# A nanobody against a streptococcal DJ-1/PfpI protein

A surface that mixes oily and charged side chains poses a double problem: a binder must shelter the former from water without leaving the latter buried and unpaired. Here that surface was a patch of helices, strands and loops on a DJ-1/PfpI domain-containing protein from Streptococcus, whose sequence may cover only one domain. All structures and binding effects described here were computed, not measured.

Target sequence: MKKVLCIIYPNFSLYEITTLTSTLALSFDITIDYVASENSIVVSEDGLSCQPTKTLNQIRIEDYSCVILPGMVNIGPALQDEKLISFLRSLNEQDILIAAISSSGKFQSKSCPAR

Starting nanobody: QVQLVESGGGLVQAGGTLKLSCAASGSSLRLWDLAWYRQAPGKQRELVASITSGGRTNYADSVKGRFTISKDNAENTLYLRMNSLKPEDTAVYYCKAGLNIVIYGLDYWGQGTQVTVSS

The two are predicted to dock like this:
């Protein structure tokens, strides 16, 4: 079974994804890669220090069945990260399911239609 | 936040030249699709020129051969060089930056700069 890719970035909304990620990991035994643009600590919006499991340069999108995009309160920091933006643009051309979790910002929720 | 600030507008006599600038902050314009629009009094806003992130340009028929869109990624600035200006080019000119990322379409607009071409 293919893995799931979860993007993390500064001030990402950890609580919005935990039910989904726990269900995938614990109920379905699906591997989740937590991926950031750089190999450095990412701090969630509620202050938890998160070490990414991989960076954008270390992944191949074809290894994944779904991309989880956590909500962010302020999209501005993500828009300053050219490596992240380039990756998100590349997803427009991929046949991959996107789970985007809505917040008061630019991202909107979309469930993965197939499991 | 992404902000776009236009400059370089003004009053010019017919046949003259102006260069508009659109300075961006909050994101690098390199990956964005960029455009200039204009709106004359009582008319709808219309596309003047566009440049894709890959560098492909497009122009409205009314400005083709007279106007040139370009960008400088190092200065994070979009330009419009306007030659052979006509009174019909009188309008407020707006800079637009567009980015499609996954399921999101992001559009940002500048405040506009007035261009007035007198006879």
């Amino acid at each position: 079974m293919k893995k799931v890719l979860c993007i993390i970035y500064p001030n990402f909304s950890l609580y919005e994804i935990t039910t989904l990620t726990s269900t995938l990991a614990l109920s379905f035994d699906i591997t989740i890669d937590y991926v950031a643009s750089e190999n450095s600590i990412v701090v969630s919006e509620d202050g938890l220090s998160c070490q990414p499991t991989k960076t954008l340069n270390q992944i191949r999108i074809e290894d994944y069945s779904c991309v989880i995009l956590p909500g962010m309160v302020n999209i501005g920091p993500a828009l300053q990260d050219e490596k992240l933006i380039s990756f998100l643009r590349s997803l427009n051309e991929q046949d991959i399911l996107i789970a985007a979790i809505s917040s008061s910002g630019k991202f909107q929720s979309k469930s993965c239609p197939a499991r | 936040q992404v902000q776009l600030v236009e400059s370089g507008g003004g009053l010019v006599q017919a046949g003259g030249t102006l260069k508009l600038s659109c300075a961006a902050s909050g994101s690098s314009l390199r990956l964005w699709d960029l455009a200039w629009y204009r709106q004359a009094p009582g008319k709808q806003r219309e596309l003047v020129a566009s440049i894709t992130s890959g560098g492909r340009t497009n122009y409205a028929d009314s400005v083709k051969g007279r106007f040139t869109i370009s960008k400088d990624n190092a200065e994070n600035t979009l330009y419009l060089r306007m030659n052979s200006l006509k009174p019909e080019d009188t309008a407020v000119y707006y800079c637009k930056a567009g980015l499609n990322i996954v399921i999101y379409g992001l559009d940002y607009w500048g405040q506009g700069t007035q261009v007035t071409v007198s006879s």

Numbering runs sequentially along each chain, not by an antibody scheme. Mutations belong to the nanobody, and target residues are identified as such. Each round altered the working design, the best so far, beginning with a nanobody that could not be placed reliably on the target.

## Round 1: L99F+Y108R

L99F+Y108R was predicted to impair binding and was dropped. It added an aromatic ring at one CDR3 position and traded another for a positive charge. With neither design reliably placed, no contacts could explain the difference.

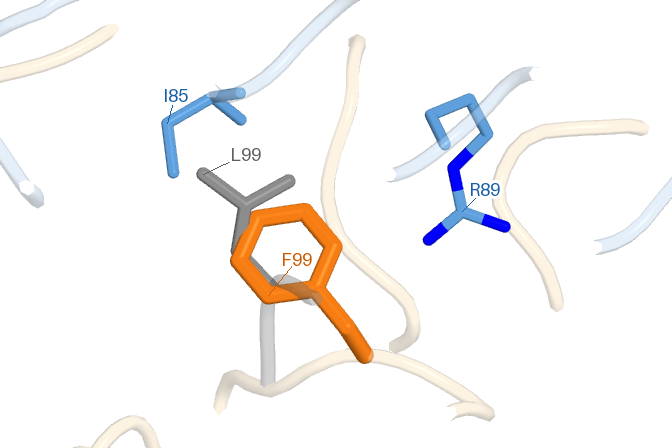
L99F near target I85 and R89, the old binder overlaid on the new pose, with the old side chain gray, the new orange and target residues blue. These views use one predicted model apiece and draw its polar contacts as dashes; only those that persist from model to model count as bonds in the text.

## Round 2: V102P

V102P was predicted to improve binding and entered the working design. A well-defined pose emerged, with the CDR3 proline nestled against target L88, L91, N92 and I98. Proline offers a nonpolar ring while restricting the backbone, so it may have held the loop in a shape suited to this largely hydrophobic patch.

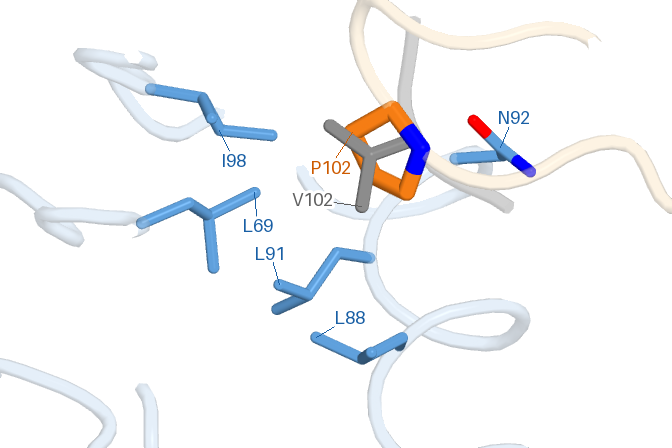
V102P among target L69, L88, L91, N92 and I98.

## Round 3: L31F

L31F gave a poorer predicted binder and was discarded. In CDR1, L31 had rested on target E82, I85 and S86, its backbone hydrogen-bonded to target R89. Phenylalanine left the pose uncertain, perhaps because its broad ring fitted this helical surface less well than a branched aliphatic chain.

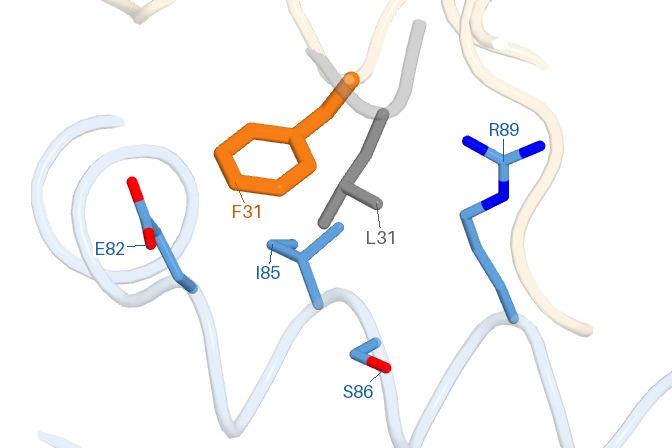
L31F beside target E82, I85, S86 and R89.

## Round 4: S28R+L99E+Y104I

S28R+L99E+Y104I was computed to be highly unfavorable and was rejected. S28 had hydrogen-bonded to target E82, L99 had lain against target I85 and R89, and Y104 had only grazed the target. Although both new charges had potential partners nearby, no reliable pose remained. Placing a carboxylate against isoleucine was one plausible cost.

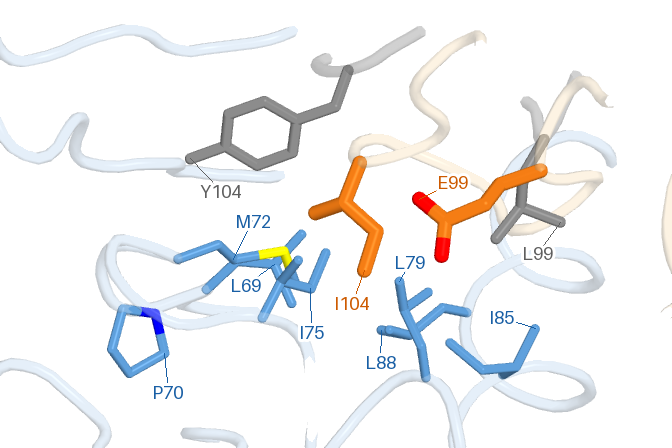
Y104I and L99E overlaid on the earlier pose, near target M72, I75, I85 and L88.

## Round 5: L31Q+N100L+P102I

Expected to be a much weaker binder, L31Q+N100L+P102I was set aside. It made residue 31 polar beside target I85, replaced N100, whose backbone had bonded to target N92, and removed the proline's constraint. Any of these could have contributed to the loss of a defined pose.

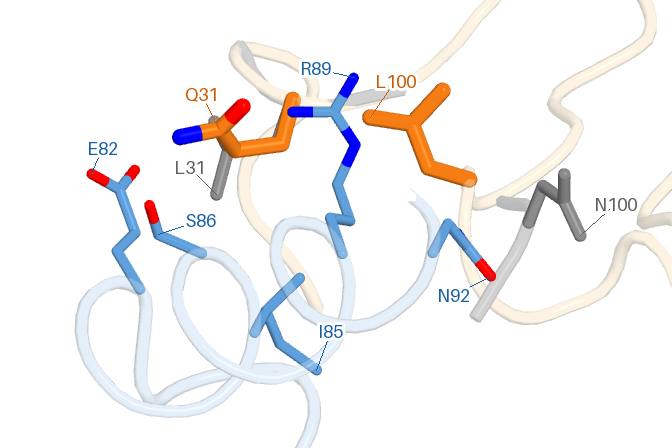
L31Q and N100L overlaid on the earlier pose, near target E82, I85, R89 and N92.

## Round 6: P102V+I103S

P102V+I103S was predicted to impair binding, so the working design stood. Valine returned in place of the well-packed proline, while a small hydroxyl side chain replaced the isoleucine lying against target A100. The pose became uncertain again, consistent with round 2, though serine may have shared the blame.

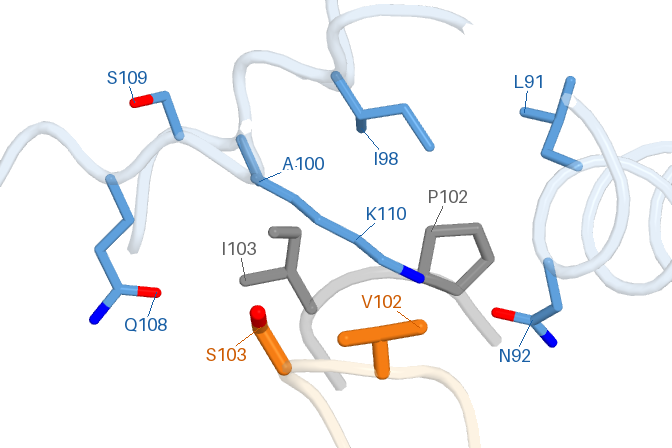
P102V and I103S overlaid on the earlier pose, near target L91, N92, I98 and A100.

## Round 7: I101Y+I103S+Y108F

A far poorer predicted binder came from I101Y+I103S+Y108F, which was not kept. I101 had pressed against target L88 and R89, whereas Y108 had merely brushed target I75 and L79. The variant had no dependable placement, possibly because tyrosine crowded position 101 or serine removed nonpolar surface at 103.

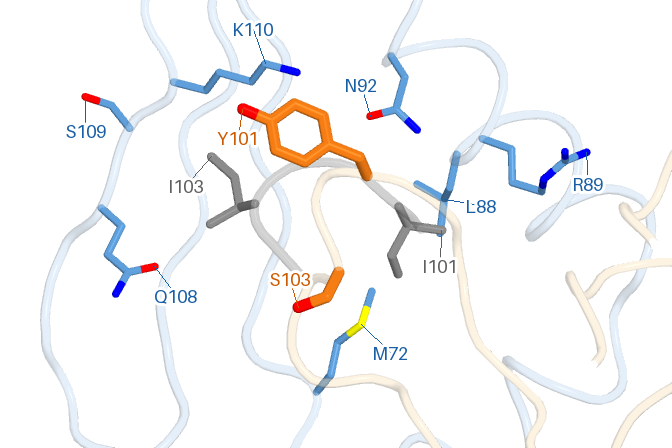
I101Y and I103S overlaid on the earlier pose, near target M72, L88, R89 and N92.

## Round 8: L31G

L31G was predicted to impair binding severely and was abandoned. Glycine removed the side chain that had covered target E82, I85 and S86, loosened the backbone, and left no clear pose. Together with L31F, this suggested a need for a nonpolar side chain of moderate size.

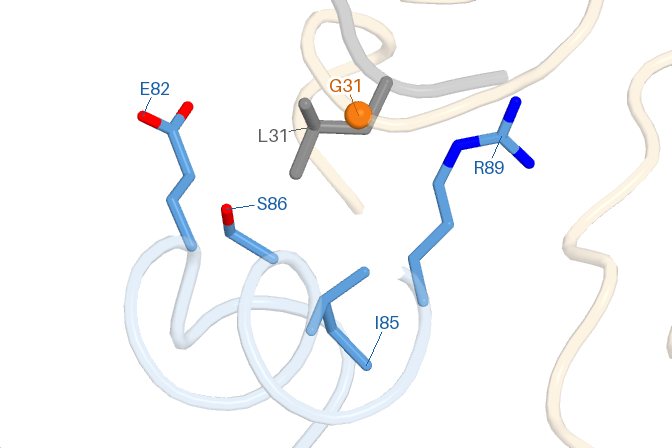
L31G beside target E82, I85, S86 and R89.

## Round 9: S28P+G105D+D107E

S28P+G105D+D107E was expected to be a stronger binder and became the working design. P28 gave up serine's hydrogen bond to target E82 and only skimmed target L79 and Q80. D105, like the glycine, made no lasting contact, while E107 newly brushed target S109 and K110.

Elsewhere, P102 and I103 reached target L69 and Y104 settled against target I75, although L31 lost target S86 and P102 lost target N92. The benefit may have come from reseated loops, but no single mutation could be credited.

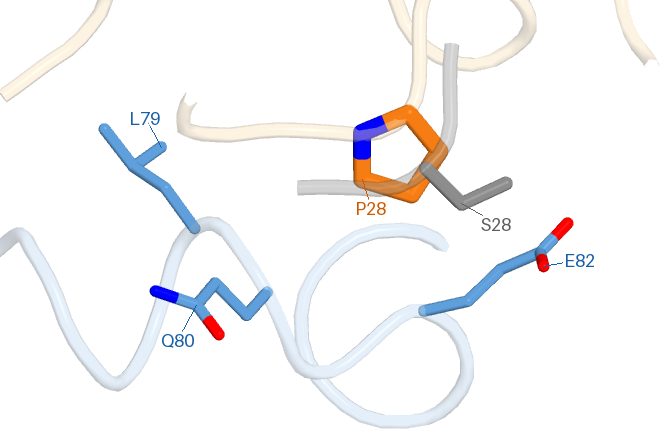
S28P near target L79, Q80 and E82.

## Round 10: D33N+P102V+Y108E

D33N+P102V+Y108E was computed to be strongly unfavorable and was not retained. V102 kept proline's nonpolar partners and added a backbone hydrogen bond to target N92, and I101 gained target I85. However, position 33 lost its light contact with target R89, as did 108 with target L79 and S109. Y94 also left target P113, and Y104 left target F107. Valine could evidently fill the patch, so the cost may have lain in loop flexibility or the altered charges.

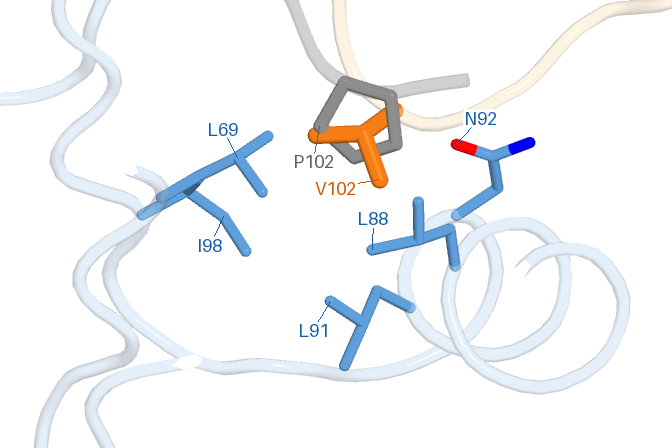
P102V among target L69, L88, L91, N92 and I98.

## Round 11: R30V+L106D

Predicted to impair binding greatly, R30V+L106D was discarded. R30 had formed a salt bridge with target E82, and L106 had leaned on target L79. Valine could offer the glutamate no polar partner, and aspartate put charge beside a leucine; either might explain why the pose became uncertain.

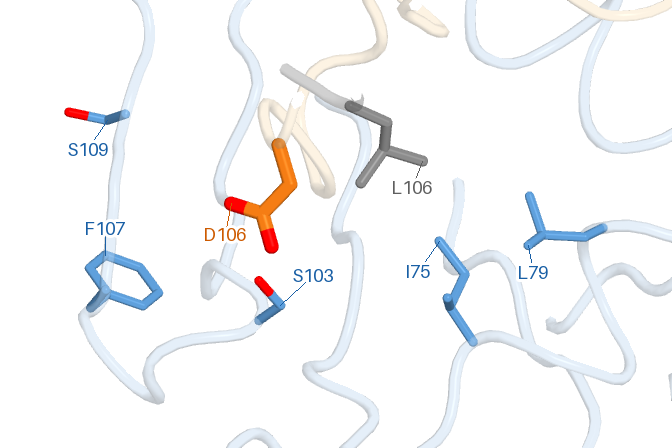
L106D near target I75, L79, F107 and S109.

## Round 12: G26L+S53A+P102K

G26L+S53A+P102K was a much poorer predicted binder and went no further. G26 had lightly met target L79 and Q80, and alanine removed the CDR2 hydroxyl at a position hydrogen-bonded to target R89. Lysine brought charge to the patch of target L69, L88, L91 and I98, a likely but unisolated reason that no firm pose survived.

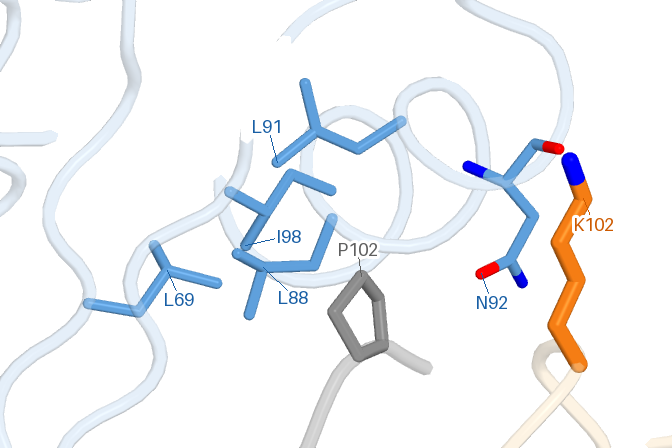
P102K overlaid on the earlier pose, among target L69, L88, L91, N92 and I98.

## Round 13: S27Y+D33Y

S27Y+D33Y was expected to be a far weaker binder and was rejected. S27 had fitted against target L79 and hydrogen-bonded to its backbone, while D33 lay at the fringe of target R89. Two large rings may have overcrowded CDR1, and the variant could not be placed reliably.

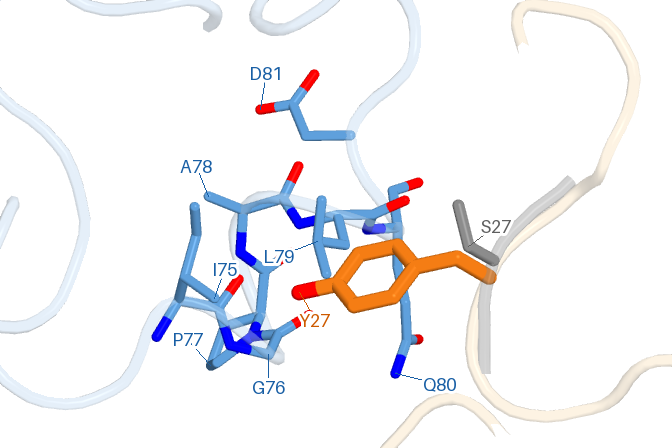
S27Y overlaid on the earlier pose, near target A78, L79, Q80 and D81.

## Round 14: L99S+N100S

L99S+N100S was computed to be very unfavorable, leaving the working design unchanged. Serine could in principle keep position 100's backbone bond to target N92, but could hardly replace leucine's coverage of target I85 and R89. That missing bulk may explain the unresolved pose.

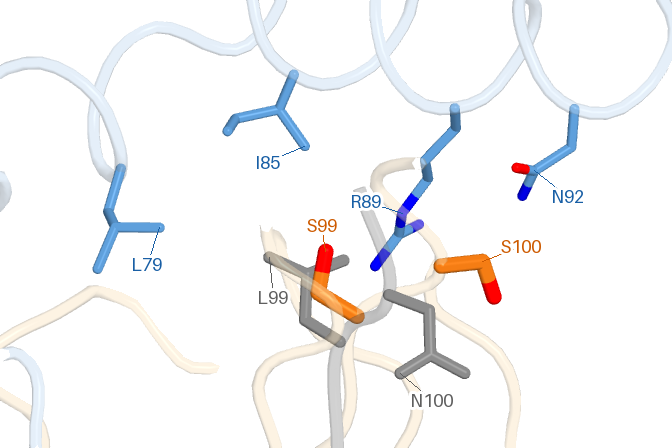
N100S and L99S near target L79, I85, R89 and N92.

## Round 15: L99V+Y104F+L106F

L99V+Y104F+L106F was predicted to impair binding sharply and was dropped. The original residues had met target I85 and R89 (L99), I75 and F107 (Y104), and L79 (L106). All three replacements were hydrophobic, yet the pose lost definition, suggesting that shape mattered as well as oiliness.

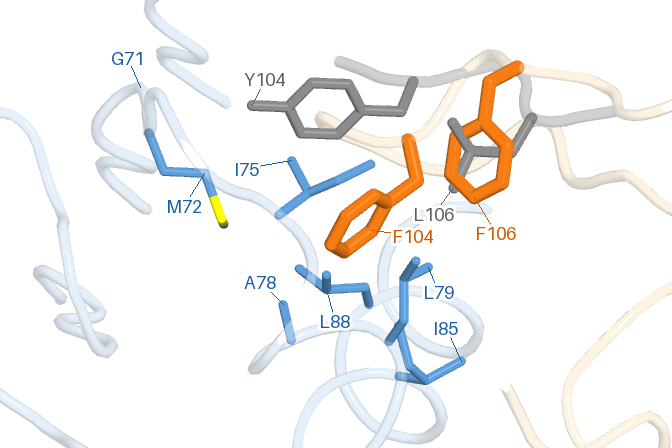
Y104F and L106F near target M72, I75, L79 and I85.

## Round 16: I101K+E107D

A much weaker binder was expected from I101K+E107D, and it was set aside. Lysine replaced an isoleucine lying against target L88 and R89, plausibly bringing both a buried charge and repulsion from the arginine. Aspartate shortened a side chain with only glancing contact to target S109 and K110. No reliable pose remained.

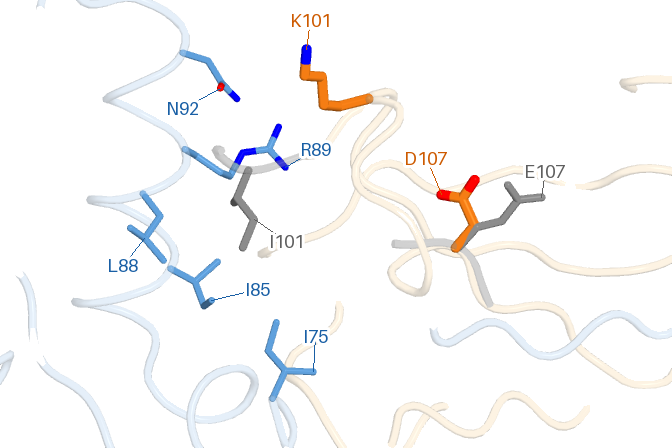
I101K and E107D overlaid on the earlier pose, near target I85, L88, R89 and N92.

## Round 17: L99T+P102A+Y104L

L99T+P102A+Y104L proved a far poorer predicted binder and was not kept. It shrank the side chains facing target I85, the patch around target L88, and target I75 and F107. Less packing and a freer backbone could each have left the placement uncertain.

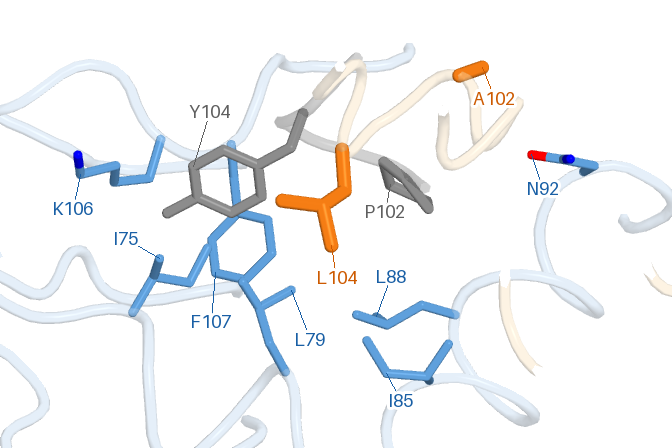
Y104L and P102A near target I75, L88, N92 and F107.

## Round 18: I103M+Y104A

I103M+Y104A was predicted to improve binding and was carried forward. M103 kept target L69, exchanged target A100 for L88, and formed a backbone-to-backbone hydrogen bond with target F107. A104 lost target I75 but still touched F107, and the G26 backbone gained a bond to target Q80. Flexible methionine beside a small neighbor may have let the main chains approach, though neither mutation was tried alone.

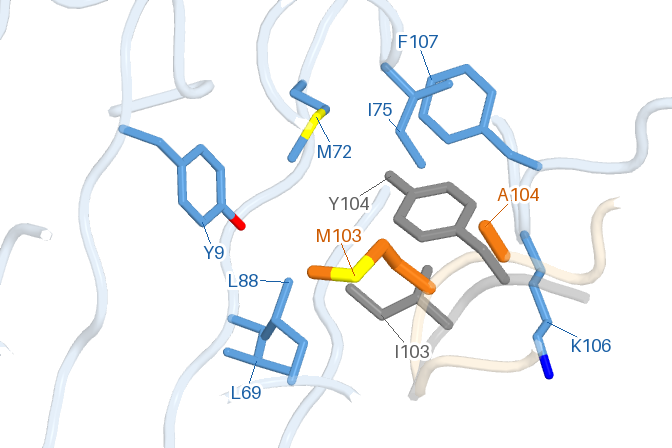
I103M and Y104A near target Y9, L69, I75, L88 and F107.

## Round 19: R30N+L31V

R30N+L31V was computed to be favorable and was adopted. N30 replaced the salt bridge to target E82 with a hydrogen bond, while V31 preserved leucine's contacts with target E82 and I85. S53 also settled against target R89, and L106 against target Q108. Shorter side chains may have allowed a closer fit, and the salt bridge appeared dispensable in this combination.

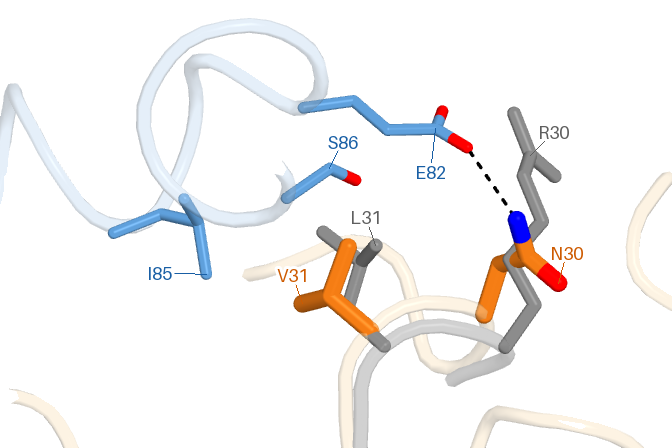
L31V and R30N beside target E82, I85 and S86.

## The resulting design

Round 19 gave the best design overall, a far better predicted binder than the start, with a confidently modelled interface. It carried S28P+R30N+L31V+V102P+I103M+Y104A+G105D+D107E.

Final nanobody: QVQLVESGGGLVQAGGTLKLSCAASGSPLNVWDLAWYRQAPGKQRELVASITSGGRTNYADSVKGRFTISKDNAENTLYLRMNSLKPEDTAVYYCKAGLNIPMADLEYWGQGTQVTVSS

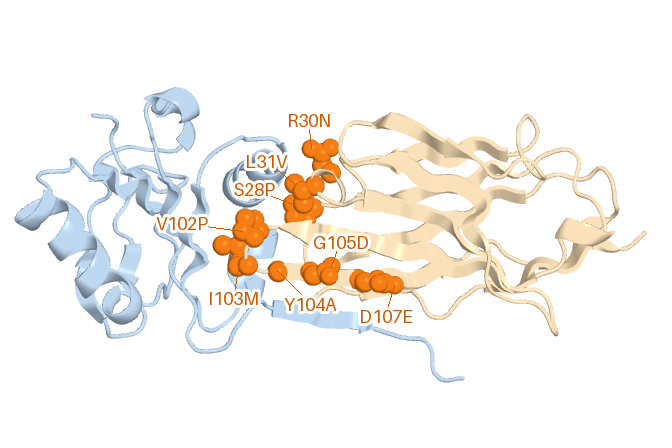
The final complex, with the target pale blue, the binder pale orange and side chains that differ from the start as orange spheres.

## What this target wants

The predictions favored a nonpolar CDR3 core: leucine at 99 against target I85, isoleucine at 101 against target L88 and R89, and proline at 102 against target L69, L88, L91 and I98. Methionine at 103, reaching target Y9, L69 and L88, worked with alanine at 104 and leucine at 106. The backbones of binder residues 103, 105, 107 and 109 hydrogen-bonded to target F107, S109 and S111, much like a strand pairing.

Around this core, the models favored a modest aliphatic side chain at 31 and compact polar groups: S27 for the target L79 backbone, N30 for target E82, and D33 and S53 for target R89.

They disfavored glycine or phenylalanine at 31, and every variant lacking the proline at 102 once it was in place. Charges at 99, 101, 102 or 106, serine at 103 and tyrosines at 27 and 33 also appeared worth avoiding, although each was tried only alongside other mutations.